Biochemist: The target is a DUF4440 domain-containing protein from Bacteroidota: MSSIILNEQKILDIENQLREAMQKSDVGILDQLLHDDLLFVLSDGEVITKEMDLETHRSGNLVLEEITSSIDSVKQIGENVVVTLSSKIKGKMLEQNFEGNFRYLRVWKMFDGQLKVIAGSCVAI

The starting nanobody, with both chains numbered sequentially, is: QVQLQESGGGLVQAGGSLRLSCAASGSTSYIPIGGWYRQAPGKQREFVAISFMWMAVYAGSVKGRFTISRDNAKNTVYLQMNSLEPEDTAVYYCNVVIRSTEYWGQGTQVTVSA

Folding the sequences together gives this model.
């Protein structure tokens, strides 16, 4: 199997697509960008699945009003791309405003010509 | 049906600490959103803290003194209350939201004496 070399612009584009889908709570696009077997580790040590993440968006309990992101590093390892990024996030949870800064790690993998997130984590900074 | 049981309230002197617990039982194995509200006599119920996914949000009056946390192995939400003041005297209610359905505890009294 040949490795696919991805340039930084492709990673910027897919991360922007993910960010926009999260801001819009676009479950259809999130479903396309997230692998069915995704595991994500939250800063409190909780592990969530794709379906738990999609349900949060479907419920309307979480509204992400602003996400400002900056990619910190990108490393391609075979068919996987590991991204770290910093985000400032503003939003509402059950009518309570919040704002915070976070460092994310995401692992993207190519499946039939489409990148999907297979793993990730975030921590507060 | 999810049922919530609060514990840990009581009488404490100003400057003291209490830890409230809210254990969930029934048809849940995961608490995605957990929170605490309080109601002083003659006042409306007010927001105290909420924990979700990667962060917690606090009312301005308790920020820096209270800490919310979750233990999903025990299906429990906690509120650590430090540096308590008489103004913190209230009935504290646990709130859990699962798939847009809200569940409420019956409340636990916290009384902070001067």
């Amino acid at each position: 199997m040949s490795s696919i070399i991805l340039n930084e612009q492709k990673i910027l584009d897919i991360e922007n697509q993910l960010r926009e889908a999260m801001q819009k709570s676009d479950v259809g696009i999130l479903d396309q960008l997230l692998h069915d077997d995704l595991l994500f580790v939250l800063s409190d040590g909780e592990v969530i699945t794709k379906e738990m993440d999609l349900e949060t968006h479907r419920s309307g309990n979480l509204v992400l009003e602003e996400i400002t992101s900056s990619i910190d590093s990108v490393k391609q390892i075979g068919e996987n791309v590991v991204v770290t990024l910093s985000s400032k996030i503003k939003g509402k949870m059950l009518e309570q405003n919040f704002e915070g800064n976070f460092r994310y790690l995401r692992v993207w993998k190519m499946f039939d010509g489409q990148l999907k997130v297979i793993a990730g984590s975030c921590v507060a900074i | 049906q999810v049922q919530l049981q609060e514990s840990g309230g009581g009488l404490v002197q100003a400057g003291g600490s209490l830890r409230l617990s809210c254990a969930a039982s029934g048809s849940t194995s995961y608490i995605p959103i957990g929170g605490w509200y309080r109601q002083a006599p003659g006042k409306q119920r007010e927001f105290v803290a909420i924990s979700f996914m990667w962060m917690a949000v606090y009312a301005g009056s308790v920020k820096g003194r209270f800490t919310i946390s979750r233990d999903n192995a025990k299906n429990t939400v906690y509120l650590q209350m430090n540096s308590l003041e008489p103004e913190d005297t209230a009935v504290y209610y646990c709130n859990v939201v699962i798939r847009s359905t809200e569940y409420w505890g019956q409340g636990t009294q916290v009384t902070v004496s001067a």

Structural biologist: All structures and binding outcomes here are computational predictions, not measurements.

Biochemist: Say we put W54L/V57I/N95L into the binder. Predicted gain, loss, or no real change in binding?

Structural biologist: A gain, making this the current lead. In CDR2, W54 reached the target's L62, L64, F102 and C122, with a backbone hydrogen bond to S43. The pose shifts, and the smaller leucine lies against target L42, S43 and D44. I57 keeps target F98 and adds Q96, while L95 in CDR3 just grazes target L94. No single mutation can take the credit.

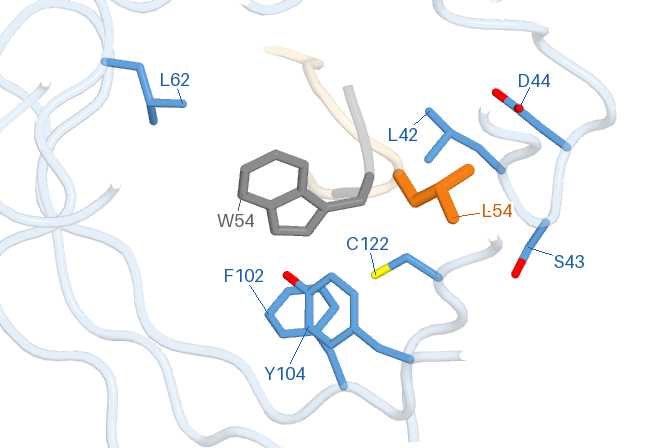
W54L near target L42, S43, D44 and F102, with the old side chain gray, the new one orange and target residues blue. Here and below, any dashes link polar atoms that lie close in one sampled model; the discussion ignores those that don't recur across predictions.

Biochemist: Where does F52L/I57V/V97W land relative to the current lead?

Structural biologist: Below it, as predicted. F52 in CDR2 lay against the target's M93 and F98; leucine keeps M93 but trades F98 for L62. V57 retains its partners, and W97 in CDR3 makes fuller contact with target N61 and L94. Losing an aromatic pairing with F98 may outweigh that added bulk.

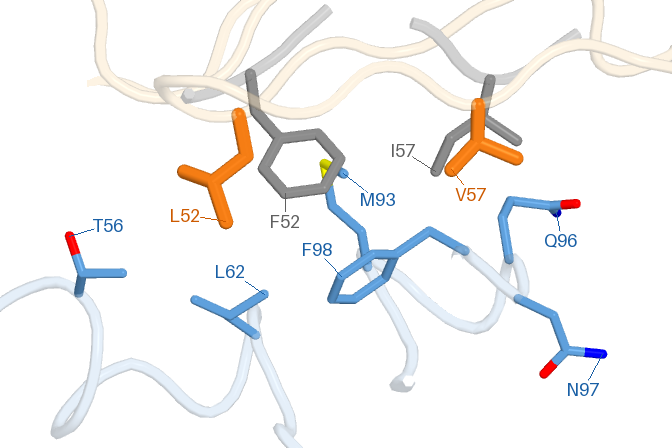
I57V and F52L beside target L62, M93, Q96 and F98.

Biochemist: True or false: with M55N/I57E, predicted binding falls short of the current lead.

Structural biologist: True, by a wide margin. The binder's M55 covered target F98 and F102, and I57 met Q96 and F98. The variant cannot be placed reliably, so its contacts are unknown. An amide and a carboxylate are probably poor partners for those aromatic rings.

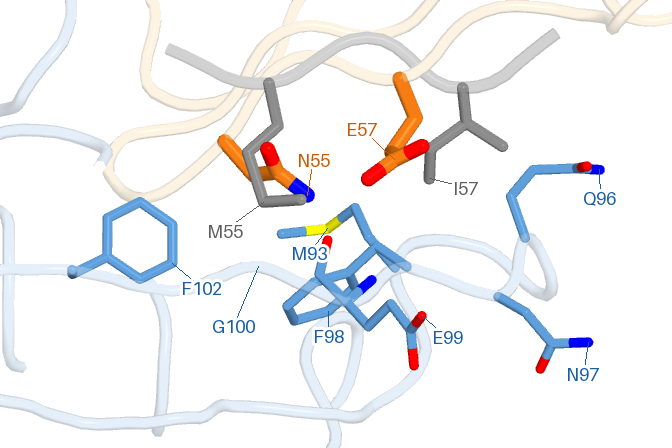
I57E and M55N near target Q96, F98 and F102.

Biochemist: Suppose we make I50V/S100K. Is a gain, a loss or no real change expected?

Structural biologist: No real change, so the lead stays. In CDR2, V50 keeps target L94 and exchanges Q96 for M93. In CDR3, K100 adds target R58 to the S59 contact that serine made. The extra reach brings no evident benefit, perhaps because it puts like charges together.

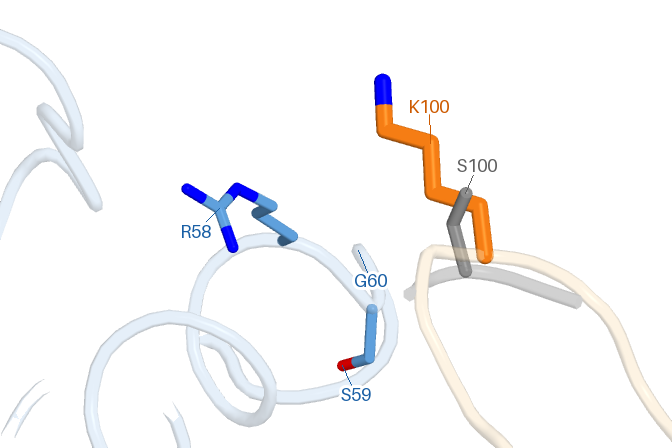
S100K near target R58 and S59, with the old binder laid onto the new pose.

Biochemist: Where do the predictions place F52Y/S100Y?

Structural biologist: Below the lead, without a trustworthy pose. Tyrosine adds a hydroxyl to the binder ring that met target M93 and F98, and replaces a small serine beside the target's helical S59. Either burying that hydroxyl or crowding the helix could be the trouble.

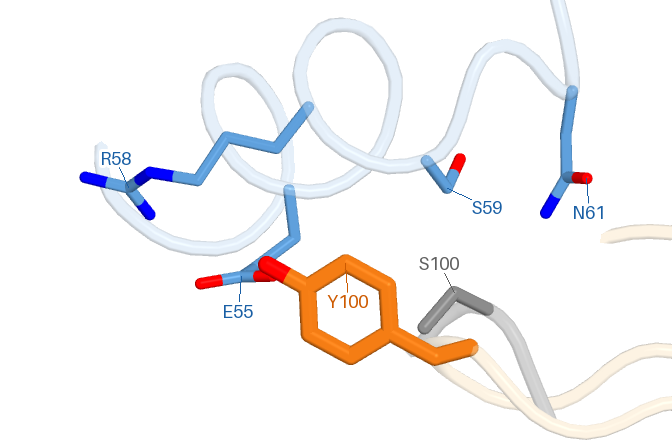
S100Y near target E55, R58, S59 and N61.

Biochemist: True or false: F52E/V97T is predicted to bind less well than the lead.

Structural biologist: True. E52 loses target F98 and sits against L62 and M93, hydrophobic surroundings that should suit a charge poorly. T97 only brushes target N61. The salt bridge from the binder's framework R70 to target D44 also disappears.

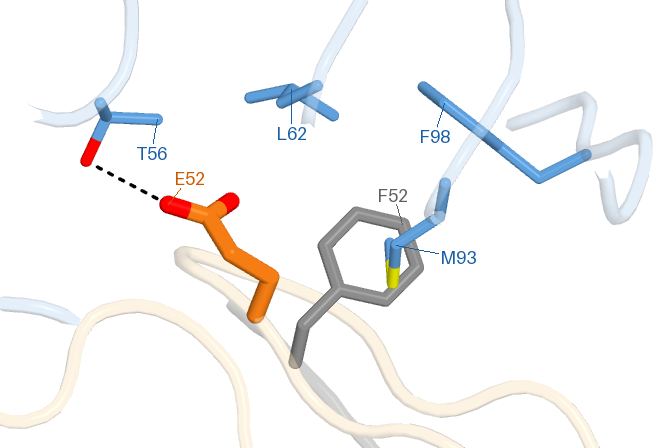
F52E among target L62, M93 and F98.

Biochemist: Take Y30L/I33L/F52Y. Predicted gain, loss, or no real change?

Structural biologist: A loss. In CDR1, Y30 spanned the target's E46, I48 and M52, whereas leucine reaches only M52. L33 moves from target M93 to L94. Y52 touches target T56, L62 and M93 but leaves F98, so even an aromatic replacement may not preserve that pairing.

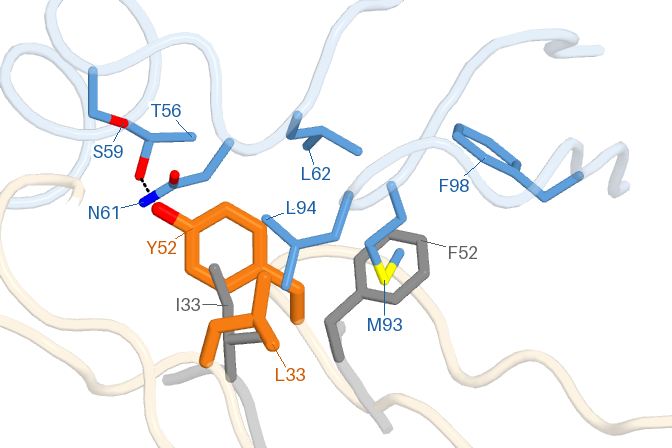
F52Y and I33L near target L62, M93, L94 and F98.

Biochemist: How is Y30L/L54W expected to compare with the lead?

Structural biologist: On par, and the lead is kept. L30 again holds only target M52. The restored W54 leaves target L42, S43 and D44 for L64, I89, F102 and C122. Position 54 apparently accepts either large hydrophobic residue, although the mutations could be offsetting each other.

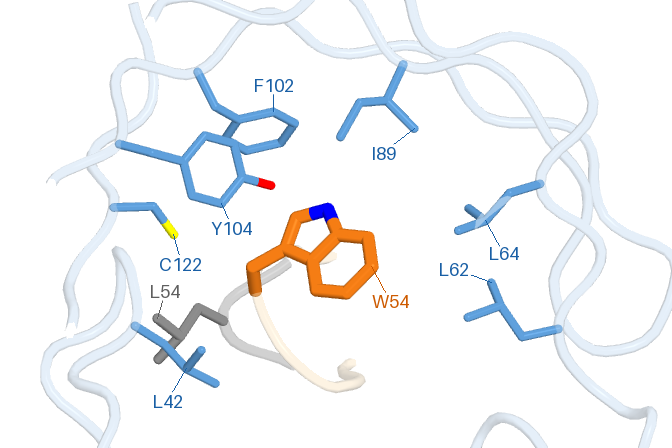
L54W near target L64, I89, F102 and C122, with the old binder laid onto the new pose.

Biochemist: True or false: I33K/M55F weakens predicted binding.

Structural biologist: True, greatly, and no dependable pose emerges. Lysine brings a charge where the binder's I33 touched target M93. Phenylalanine puts a rigid ring where the flexible M55 fitted against target F98 and F102. Either could disrupt the fit.

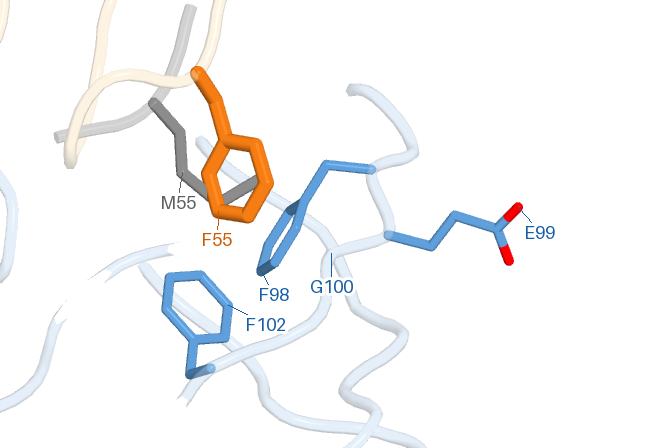
M55F near target F98, E99 and F102.

Biochemist: And S29G alone: gain, loss, or no real change in the prediction?

Structural biologist: No real change. This CDR1 position makes no lasting contact with the target as serine or glycine, so the side chain seems dispensable. The lead stays as it is.

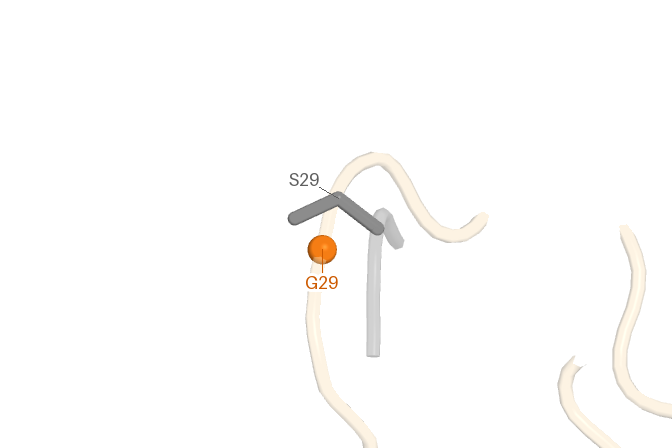
S29G, with the old binder laid onto the new pose and no target residue close enough to draw.

Biochemist: Where is I33F/I50V predicted to land?

Structural biologist: Below the lead. The binder's I33 touched target M93, while phenylalanine spreads across N61, L62, M93 and L94. V50 again swaps target Q96 for M93. The contacts don't explain the loss, but they show that touching more residues need not help.

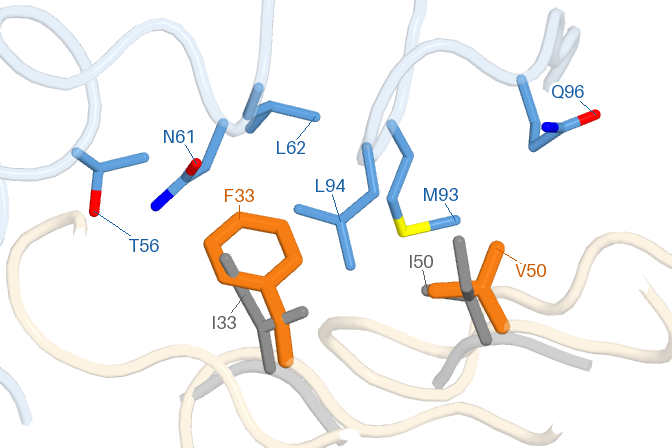
I33F and I50V near target N61, L62, M93 and L94.

Biochemist: True or false: with P32A/M53G, the binder is expected to fall behind the lead.

Structural biologist: False; predicted binding is much better, and this becomes the current lead. M53 in CDR2 hardly reached target L42, whereas G53 forms backbone-to-backbone hydrogen bonds with the target's S43 and D44 loop. The binder's L54 also gains a backbone bond to S43, and I33 adds target N61 and L94. Glycine plausibly lets the backbones approach closely. Position 32 makes no steady contact either way, but losing its proline may help by reshaping CDR1.

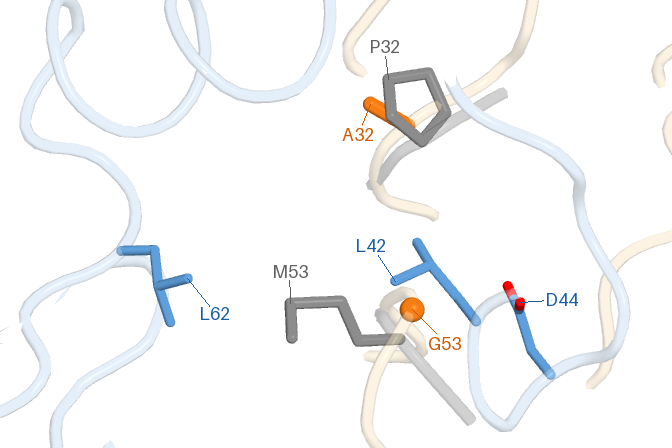
M53G and P32A near target L42, D44 and L62.

Biochemist: Say we introduce M55L/I57T/R99K into that lead. Predicted gain, loss, or no real change?

Structural biologist: A large loss. L55 keeps target F98 and exchanges E99 for M93 and F102. T57 hydrogen-bonds to the backbone of target N97, and K99 in CDR3 skims target E55 as arginine did. However, the binder's F52 loses F98, and G53 loses its bond to S43. The new contacts may come at the expense of CDR2's overall fit.

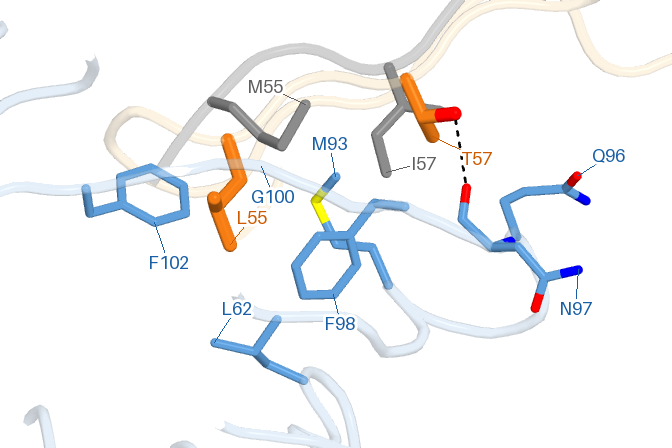
M55L and I57T near target M93, N97, F98 and F102.

Biochemist: Where does I50V/F52L/S100F fall in the predictions?

Structural biologist: Far below the lead, with no credible placement. It trims the binder side chains facing target L94 and Q96, and M93 and F98. It also removes the hydroxyl of S100, which in this lead hydrogen-bonds to target E55. Their separate costs are unclear.

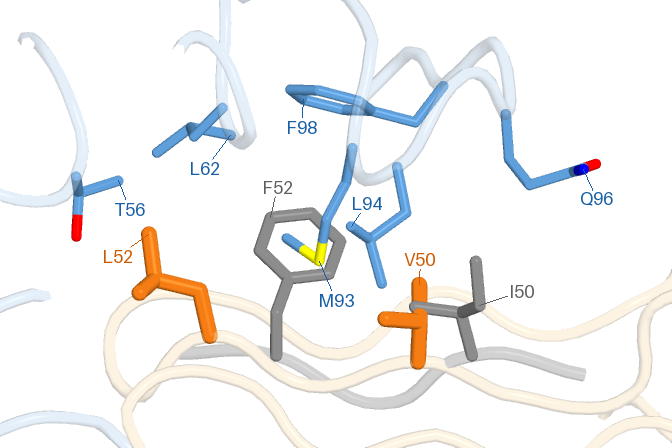
F52L and I50V near target M93, L94, Q96 and F98.

Biochemist: True or false: L54A/R99N lowers predicted binding.

Structural biologist: True, sharply. In this lead, L54 lies against target F98 and F102. Alanine keeps the backbone bond to target S43 but reaches neither ring, and the binder's G53 loses its own bond to S43. N99 gives up a faint contact with target E55. Lost hydrophobic bulk at 54 is the likelier cause, though it isn't isolated.

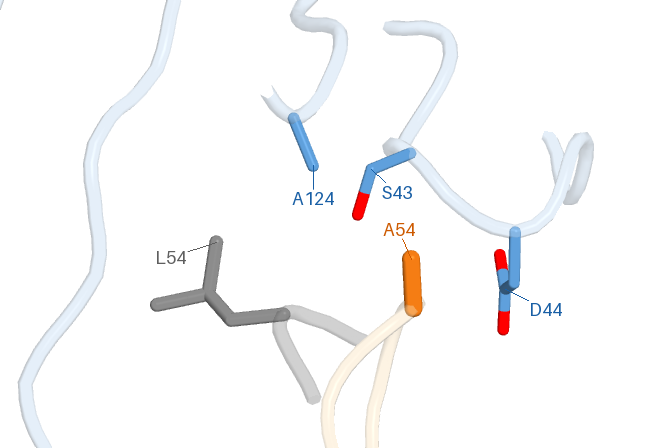
L54A near target S43 and D44, with the old binder laid onto the new pose.

Biochemist: With F52V alone, is the prediction a gain, a loss, or no real change?

Structural biologist: A large loss, and here it traces to one mutation. Valine touches target L62 and M93 but not F98. The pose shifts, separating the binder's Y30 from target I48, I33 from M93, and I50 from L94. The phenyl ring seems to help seat the wider interface.

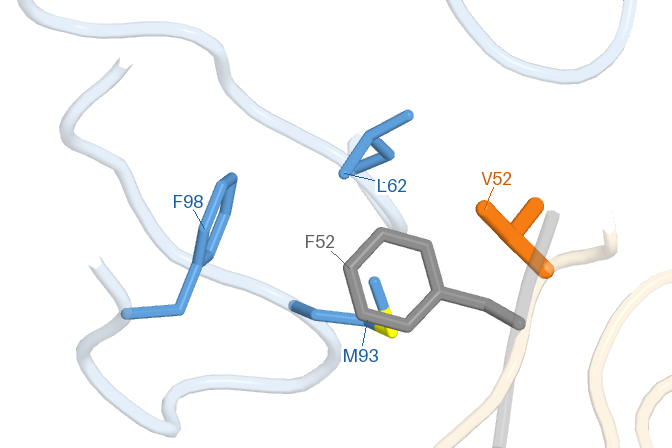
F52V beside target L62, M93 and F98.

Biochemist: Where is A56P expected to land against the lead?

Structural biologist: Above it, so it is carried forward. Neither residue at this CDR2 position steadily contacts the target, yet the binder's I50 gains target M93, and F52 adds L62 while keeping F98. Proline may hold the loop in a favorable shape.

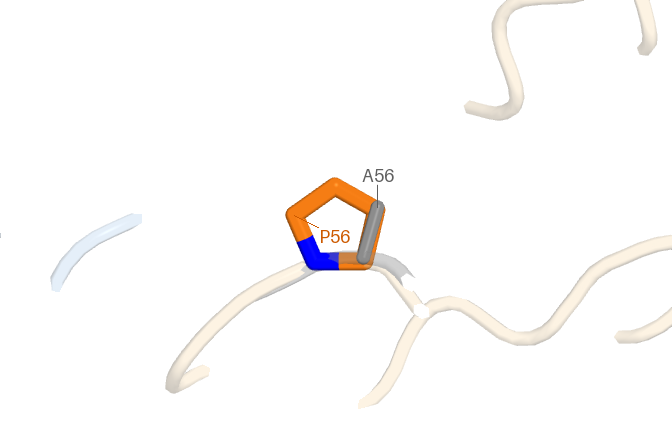
A56P, with no target residue close enough to draw.

Biochemist: Which design is best overall?

Structural biologist: That one, carrying P32A/M53G/W54L/A56P/V57I/N95L. It is predicted to bind far better than the start, with a confidently modelled interface: QVQLQESGGGLVQAGGSLRLSCAASGSTSYIAIGGWYRQAPGKQREFVAISFGLMPIYAGSVKGRFTISRDNAKNTVYLQMNSLEPEDTAVYYCLVVIRSTEYWGQGTQVTVSA

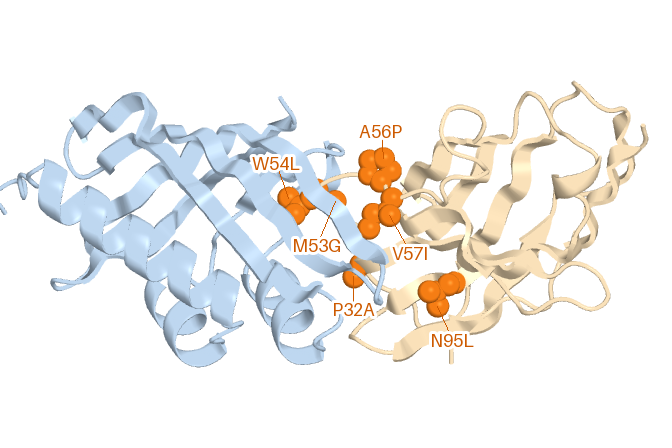
The whole final complex, target pale blue and binder pale orange, with side chains that differ from the start as orange spheres.

Biochemist: So what does this target want from a binder?

Structural biologist: The predictions favor a hydrophobic CDR2 against the target's L62, M93, F98 and F102. That means phenylalanine at binder position 52, a large hydrophobic residue at 54, methionine at 55 and isoleucine at 57. Glycine at 53 suits backbone bonding to target S43 and D44, and proline is favored at 56.

Around that core, the binder's I33 and I50 cover target M93 and L94, and Y30 meets I48 and M52. Polar links run from binder R70 to target D44, N72 to E46, and S100 to E55.

The predictions argue against replacing the binder's F52. They also disfavor charged or polar residues facing the hydrophobic patch, alanine at 54, and aromatic bulk at 33, 55 or 100, though that evidence comes from combined mutations. Extra contacts look unhelpful when they cost the F52 pairing with target F98 or the G53 bond to target S43.